Client: How does a small helical binder grip a surface where greasy methionines and aromatic rings sit among charged and polar groups? My target is the SHD domain of mouse Stonin-1: GWSFMLRIPEKKNMMSSRQWGPIFLKVLPGGILQMYYEKGLEKPFKEFQLDPHCRLSEPKLENFSMAGKIHTVKVEHVSYSEKRKYHAKTEVVHEPEVEQMLKLGSTEHRDFLEFLTTVEEELIKLPATAKPKN

My starting minibinder is: PSPSEKEEEKRERRRNIIFVIILISITIPELIIYIYRYVVLGDPEAENLVKRDYAFLKYLIKQLAKLLAQ

Structure prediction before any mutation:
């Protein structure tokens, strides 16, 4: 586990929205991300189950006014929707829809890289993918 | 940095200090309310809110200390 930062998705308090909240982050076998408000707590306040359609965004080093420089990454879920509104063409274009599920970060580059490696390894191990909806 | 850039950095630091103070000022009453709900009213859902706000408050105090030390 690692001391990490979670992007606050708070919608009710605009003053605290778009801020980083400290968390303790674990990645369990089977692709389960557990987030705790502090190390040593028995229950996570949030769990996220990776599925085969999840991916990590391109990592960035971002500068934030209060939090400073943070190595950031998004856990994204990719789904496909089929649009069949075409004139006489036979080819169908599928546009992927990308939803941000989590935005995570760390001030410690080593911990960040360990996290990335661990998640990518778990993504490869996930069971056979469900077929995208056509 | 140029004199104008240095002056802008000072204004940004000052704005950040004020903003963190405001966030602390909001978080403390919220934390008190959630402690009351958990301890006095016995609301088990408030426990996570207490833990959240306490962790966030500690973080904000640390950030304020960093900004004041610059």
């Amino acid at each position: 586990g690692w001391s990490f930062m979670l992007r606050i998705p708070e919608k009710k308090n605009m003053m605290s929205s778009r801020q980083w909240g400290p968390i303790f982050l674990k990645v369990l076998p089977g692709g389960i991300l557990q987030m705790y408000y502090e190390k040593g707590l028995e229950k996570p306040f949030k769990e996220f189950q990776l599925d085969p359609h999840c991916r990590l965004s391109e990592p960035k080093l971002e500068n934030f006014s209060m939090a400073g420089k943070i190595h950031t990454v998004k856990v994204e879920h990719v789904s496909y929707s089929e649009k069949r509104k075409y004139h006489a063409k036979t080819e169908v274009v599928h546009e992927p829809e990308v939803e941000q599920m989590l935005k995570l970060g760390s001030t410690e580059h080593r911990d960040f890289l360990e996290f990335l490696t661990t998640v990518e390894e778990e993504l490869i191990k996930l069971p056979a993918t469900a077929k995208p909806k056509n | 940095p140029s004199p104008s850039e240095k002056e802008e950095e000072k204004r940004e630091r000052r704005r950040n200090i004020i903003f963190v103070i405001i966030l602390i000022s909001i978080t403390i009453p919220e934390l008190i309310i959630y402690i009351y709900r958990y301890v006095v009213l016995g609301d088990p859902e408030a426990e996570n809110l207490v833990k959240r706000d306490y962790a966030f408050l500690k973080y904000l105090i640390k950030q304020l200390a960093k900004l004041l030390a610059q």

Consultant: It has to cover the nonpolar patches while leaving polar groups a partner or access to water. Initially, helix 1 lies against target loop residues M15, S65 and M66, while helix 2 reaches target M5, P22, Y37 and E38. Every structure and binding effect here is computed by a predictive model, not measured. Each mutant is built on the best design so far, the template.

Client: Is binding stronger or weaker with N16A, F19E and K51H?

Consultant: Much stronger, as predicted, so this becomes the template. On helix 1, A16 only grazes target S65, and E19 gives up phenylalanine's packing on target M15 to sit near polar loop residues. On helix 2, H51 keeps lysine's contacts with target Y37 and L41 and adds a hydrogen bond to E38. Better polar matching may help, but no mutation can be credited alone.

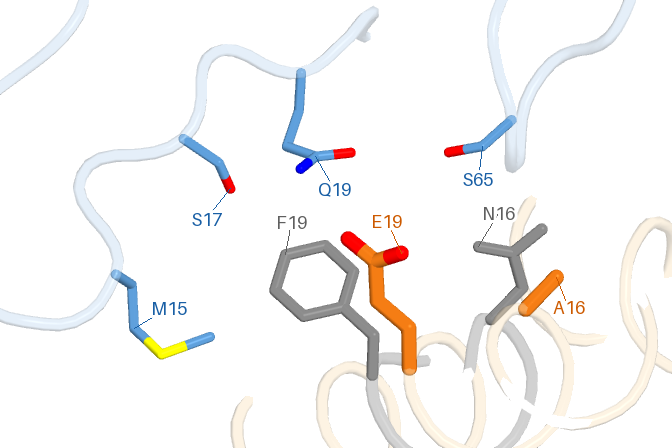
F19E and N16A, old side chains gray and new ones orange, with target M15, S17, Q19 and S65 in blue. The close-ups each come from a single predicted structure, whose polar contacts are dashed; the text goes by what most predictions agree on, which may be fewer bonds.

Client: Summarise the consequence of N48S with L60M.

Consultant: Reduced predicted binding. The shorter S48 loosens asparagine's contact with target Y37, and M60 loses leucine's faint touch on target M66. Thinner packing may be responsible.

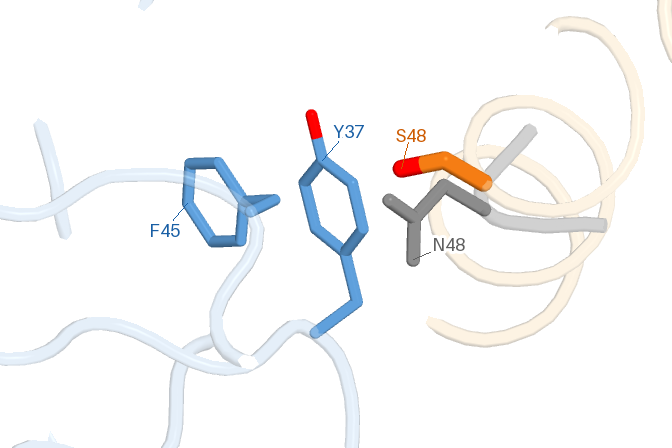
N48S beside target Y37 and F45.

Client: How do E19Q, Y54K and F56L affect binding strength?

Consultant: It decreases in the model. Binder Q19 gains contacts with target M15 and S65, while position 56 still skims target W20 and P22. K54 replaces tyrosine's packing on target E38 with a salt bridge, but binder K58 loses its own, so the lysines may compete.

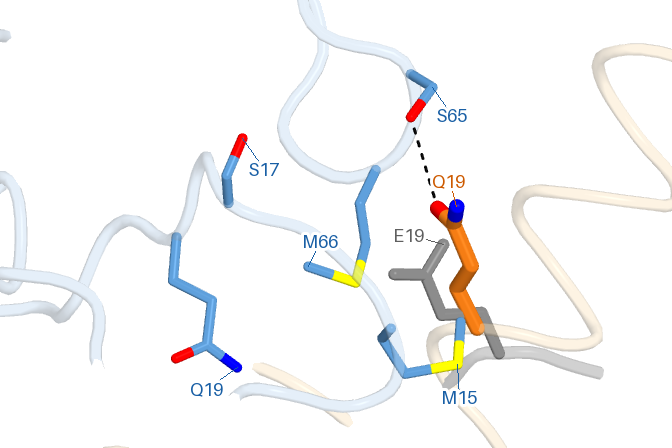
E19Q with target M15, S17, Q19, S65 and M66.

Client: Do E7S and N48E give the target a stronger partner?

Consultant: No, an equivalent one is predicted, so the template stays. Position 7 remains without a stable target contact. E48 adds target F45 to its Y37 contact, but binder H51 leaves that tyrosine, perhaps cancelling the gain.

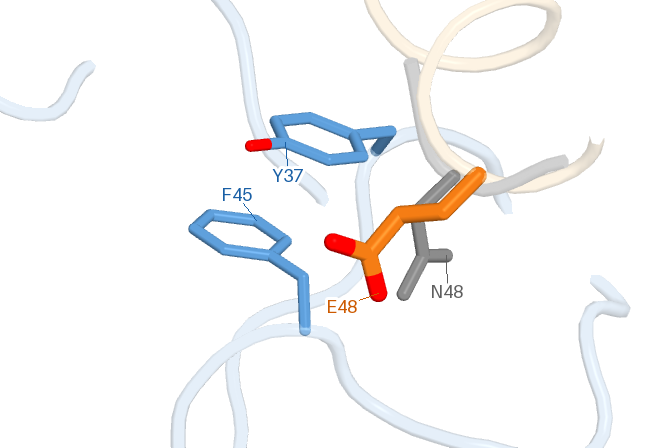
N48E beside target Y37 and F45.

Client: What's the likely effect of V20L with R52I?

Consultant: Likely a large loss in binding. In the template, V20 rests against target M66 and R52 against target Y37. The mutant cannot be placed reliably, so the cause is unclear.

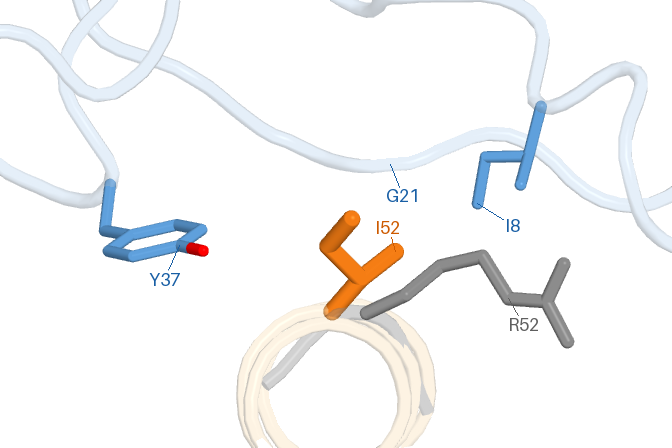
R52I, overlaid near target I8, G21 and Y37.

Client: Pick the word for L23N: stronger or weaker?

Consultant: Stronger, by prediction, and it joins the template. Asparagine keeps leucine's contact with target M66, while binder E19 gains a hydrogen bond to target S65 and binder Q63 one to the target M66 backbone. A smaller, polar residue may let helix 1 settle better against this loop.

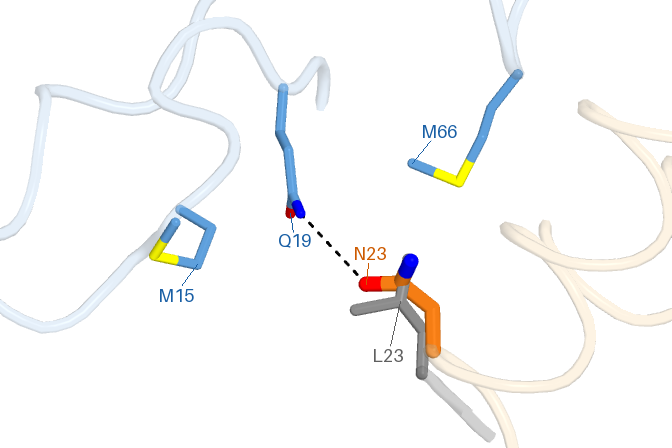
L23N with target M15, Q19 and M66.

Client: Sum up Y59W for me.

Consultant: Essentially unaltered predicted binding, so it is not kept. Tryptophan retains tyrosine's packing on target strand residues M5 and P22 and extends to M66 and A67, with no evident benefit.

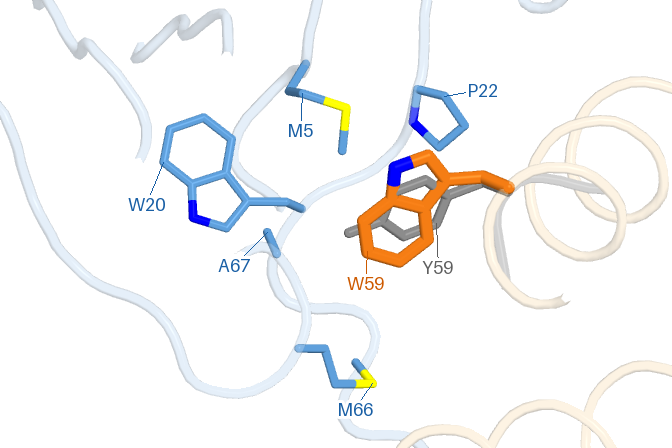
Y59W among target M5, W20, P22, M66 and A67.

Client: What is the impact of K58N?

Consultant: Computed binding strength is about the same, and K58 stays. Asparagine gives up the salt bridge to target E38, suggesting that this pair adds little, as is common for charges exposed to water.

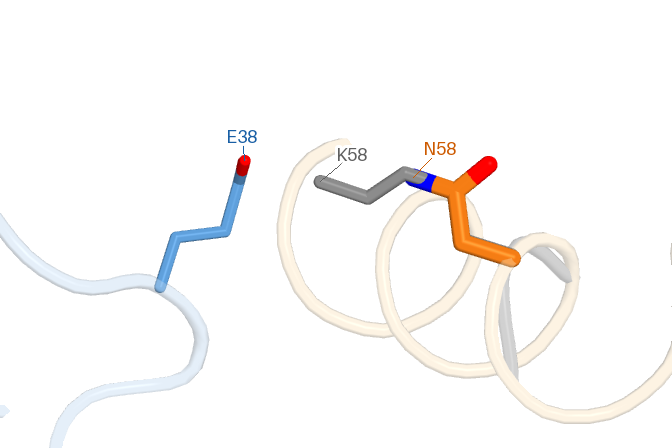
K58N beside target E38.

Client: Could you check whether Y54H and Q63L make a stronger partner?

Consultant: Yes, a stronger one is predicted, and both enter the template. H54 packs against target E38 as tyrosine does and adds a hydrogen bond. L63 trades a backbone hydrogen bond for packing on target M66, which binder L60 now also contacts. A donor suits a carboxylate and leucine suits methionine, though their separate contributions are unknown.

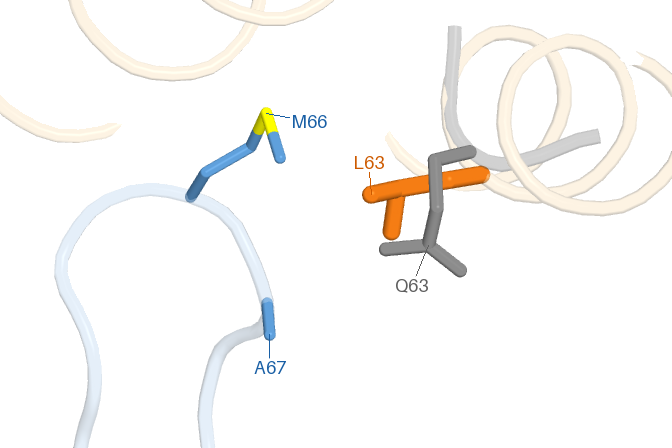
Q63L beside target M66 and A67.

Client: What should I expect from A16Q with N48P?

Consultant: Likely a loss in binding. Q16 reaches beyond alanine to hydrogen-bond with the target S65 backbone, and P48 still touches target Y37, but binder H51 loses its hydrogen bond to target E38. Proline may distort helix 2.

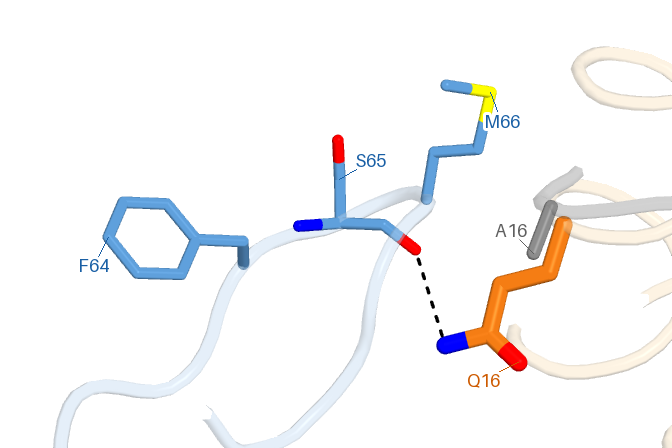
A16Q with target F64, S65 and M66.

Client: Stronger or weaker with E19K, I26F and N48Y?

Consultant: Far weaker, the model predicts. Template E19 hydrogen-bonds to target S65, I26 brushes target M15, and N48 meets target Y37. Charge reversal or added bulk could disrupt these, but there is no trustworthy arrangement to inspect.

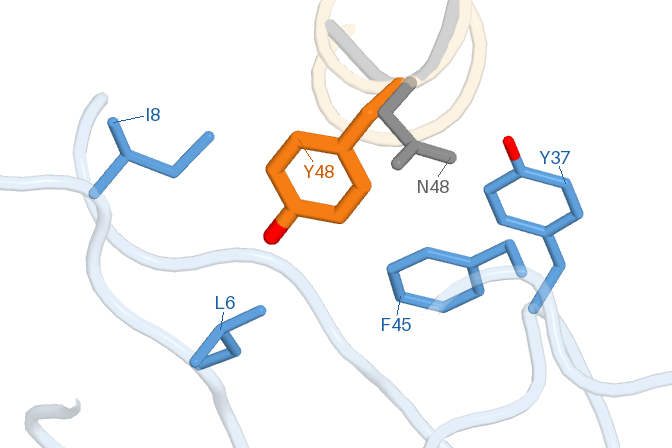
N48Y, overlaid near target L6, I8, Y37 and F45.

Client: What is the consequence of Y59W on the present template?

Consultant: Sharply reduced predicted binding, with no dependable placement to replace tyrosine's fit on target M5 and P22. This mutation is neutral without H54 and L63. Since tryptophan there reaches target M66, it may now compete with binder L63 for room.

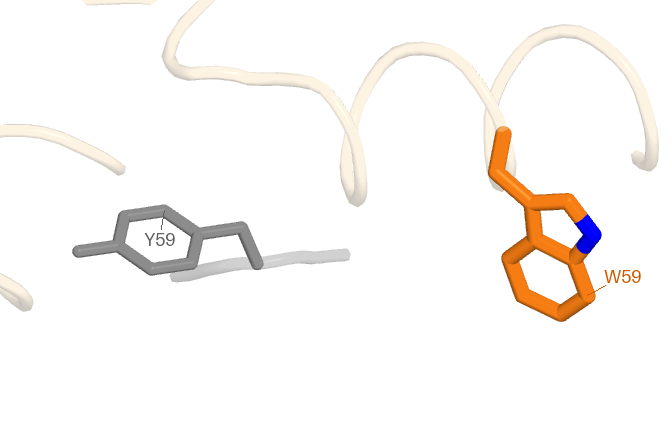
Y59W in overlay, with no target residue near enough to draw.

Client: Identify the impact of E19Y, R52W and K58H.

Consultant: Predicted binding strength falls steeply. Rings replace the side chains that meet target S65, R18 and E38, respectively. The mutant's position is too uncertain to explain this, although the neutral K58N points suspicion toward the other two mutations.

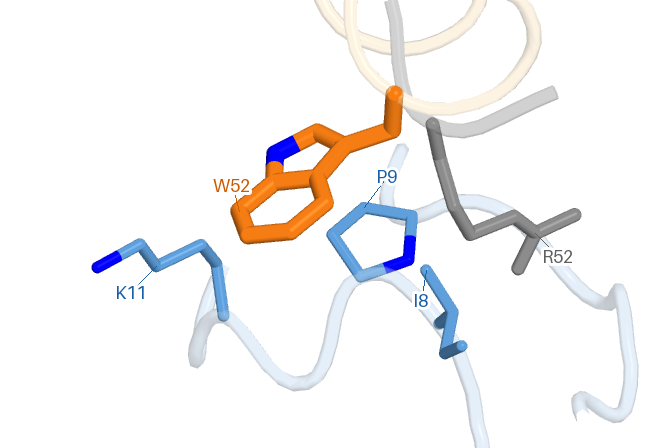
R52W, overlaid near target I8, P9 and K11.

Client: Does V20L with H54R make a stronger partner?

Consultant: No, a weaker one is expected. L20 keeps valine's contact with target M66, but binder L60 and L63 lose theirs. R54 turns histidine's hydrogen bond with target E38 into a salt bridge, while binder K58 loses its bridge. Poorer coverage of the methionine may be the cost.

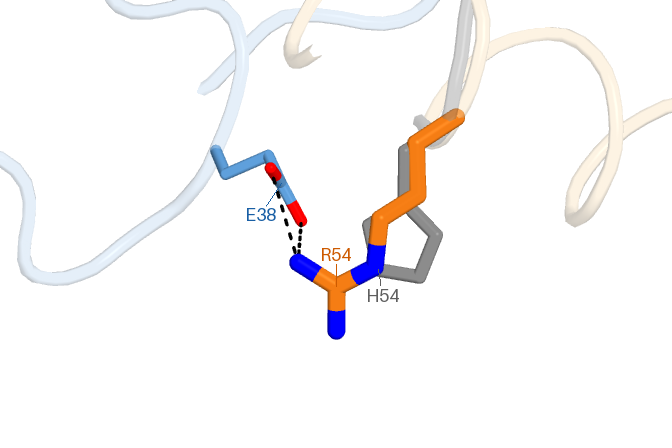
H54R beside target E38.

Client: What's the likely effect of E19L, H51V and L60V?

Consultant: Likely a severe loss in binding. The new side chains cannot make the hydrogen bonds from E19 to target S65 or H51 to target E38, and V60 has less reach toward target M66. Without a credible modelled complex, that explanation is only inference.

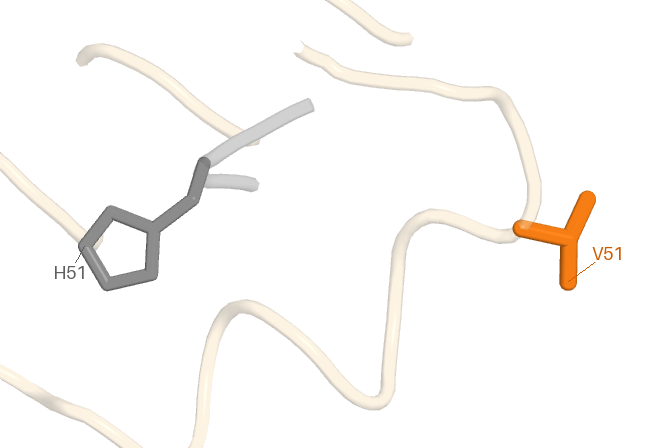
H51V in overlay, with no target residue within drawing range.

Client: Which word fits A16D alone, stronger or weaker?

Consultant: Weaker, in the prediction. Aspartate presses on target M66, which alanine only grazes. Binder V20 and N23 lose that methionine, and binder E19 loses its bond to target S65. A charge against this greasy side chain may shift helix 1.

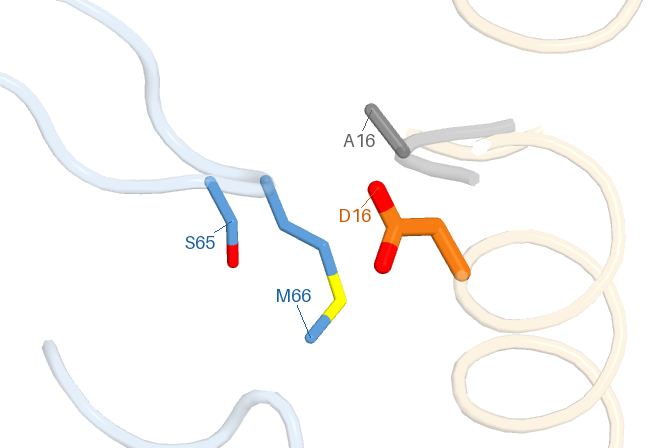
A16D beside target S65 and M66.

Client: Summarise A16S, H51T and D53E together.

Consultant: Reduced binding is predicted. S16 gains a hydrogen bond to the target S65 backbone, and E53 preserves the salt bridge to target R18. However, T51 keeps only target Y37, dropping E38 and L41, and binder H54 also leaves that glutamate. Threonine may be too short.

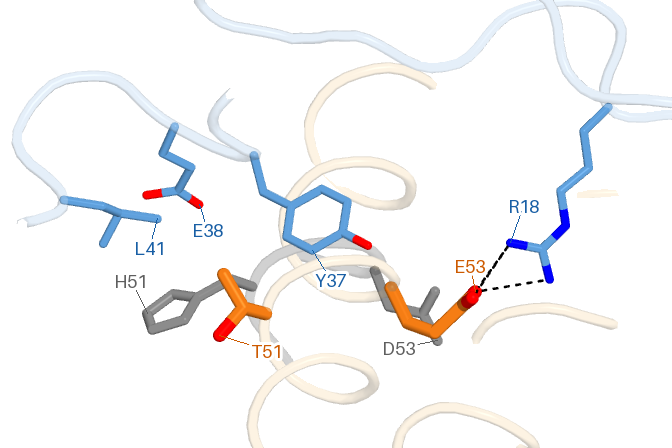
H51T and D53E with target R18, Y37, E38 and L41.

Client: How do N23G and A55M affect binding strength?

Consultant: It drops greatly in the model. G23 loses asparagine's packing on target M66, and glycine tends to destabilise helices. M55 leans on target E38, which alanine scarcely reaches, perhaps explaining why binder H54 loses its hydrogen bond there. Binder D53 also loses its bridge to target R18.

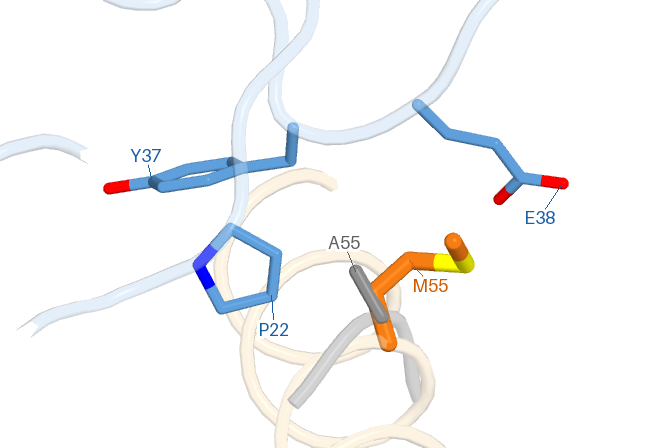
A55M with target P22, Y37 and E38.

Client: Does F56W give the target a stronger partner?

Consultant: No, a predicted equivalent, so F56 stays. Tryptophan spreads from target R18 onto S17, P22 and M66, but binder E19, N23 and N48 each lose a contact, possibly offsetting this.

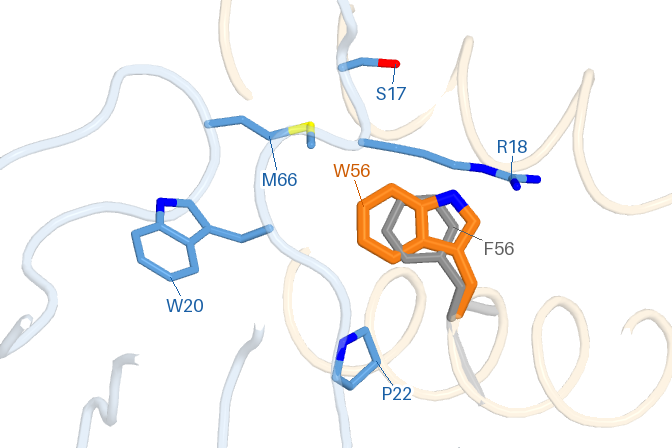
F56W among target S17, R18, W20, P22 and M66.

Client: Which design is best overall?

Consultant: The one carrying N16A, F19E, L23N, K51H, Y54H and Q63L. It is predicted to bind far better than the start, with moderate confidence in its interface: PSPSEKEEEKRERRRAIIEVIINISITIPELIIYIYRYVVLGDPEAENLVHRDHAFLKYLIKLLAKLLAQ

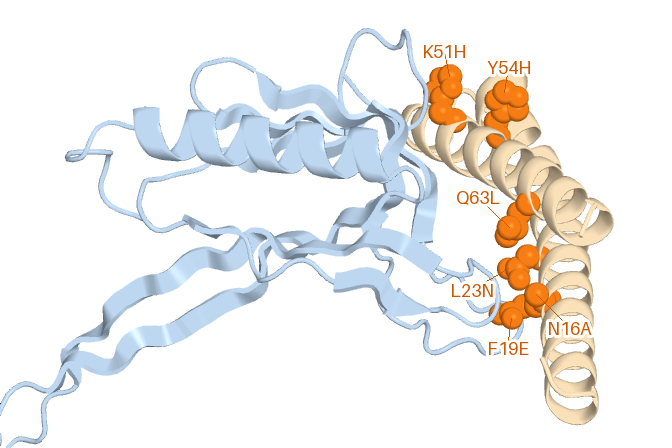
The final complex, target pale blue and binder pale orange, with side chains changed from the start as orange spheres.

Client: So what does this target want from a binder?

Consultant: The predictions favor surrounding target M66 with the binder's aliphatic V20, L60 and L63 and a compact, polar N23, with a small alanine at 16. They favor binder histidines at 51 and 54 hydrogen-bonding to target E38, glutamate at 19 for target S65, and tyrosine at 59 over target M5 and P22. Binder acids E30 and D53 pair with target R18. Of the gains, only L23N is isolated.

They disfavor aspartate at binder position 16 and tryptophan at 59 alongside H54 and L63. Less certainly, because these come with other mutations, they disfavor short side chains at 51, hydrophobic ones at 52, glycine at 23 and replacing E19. An added contact seems to be worth little if it displaces those already holding the site.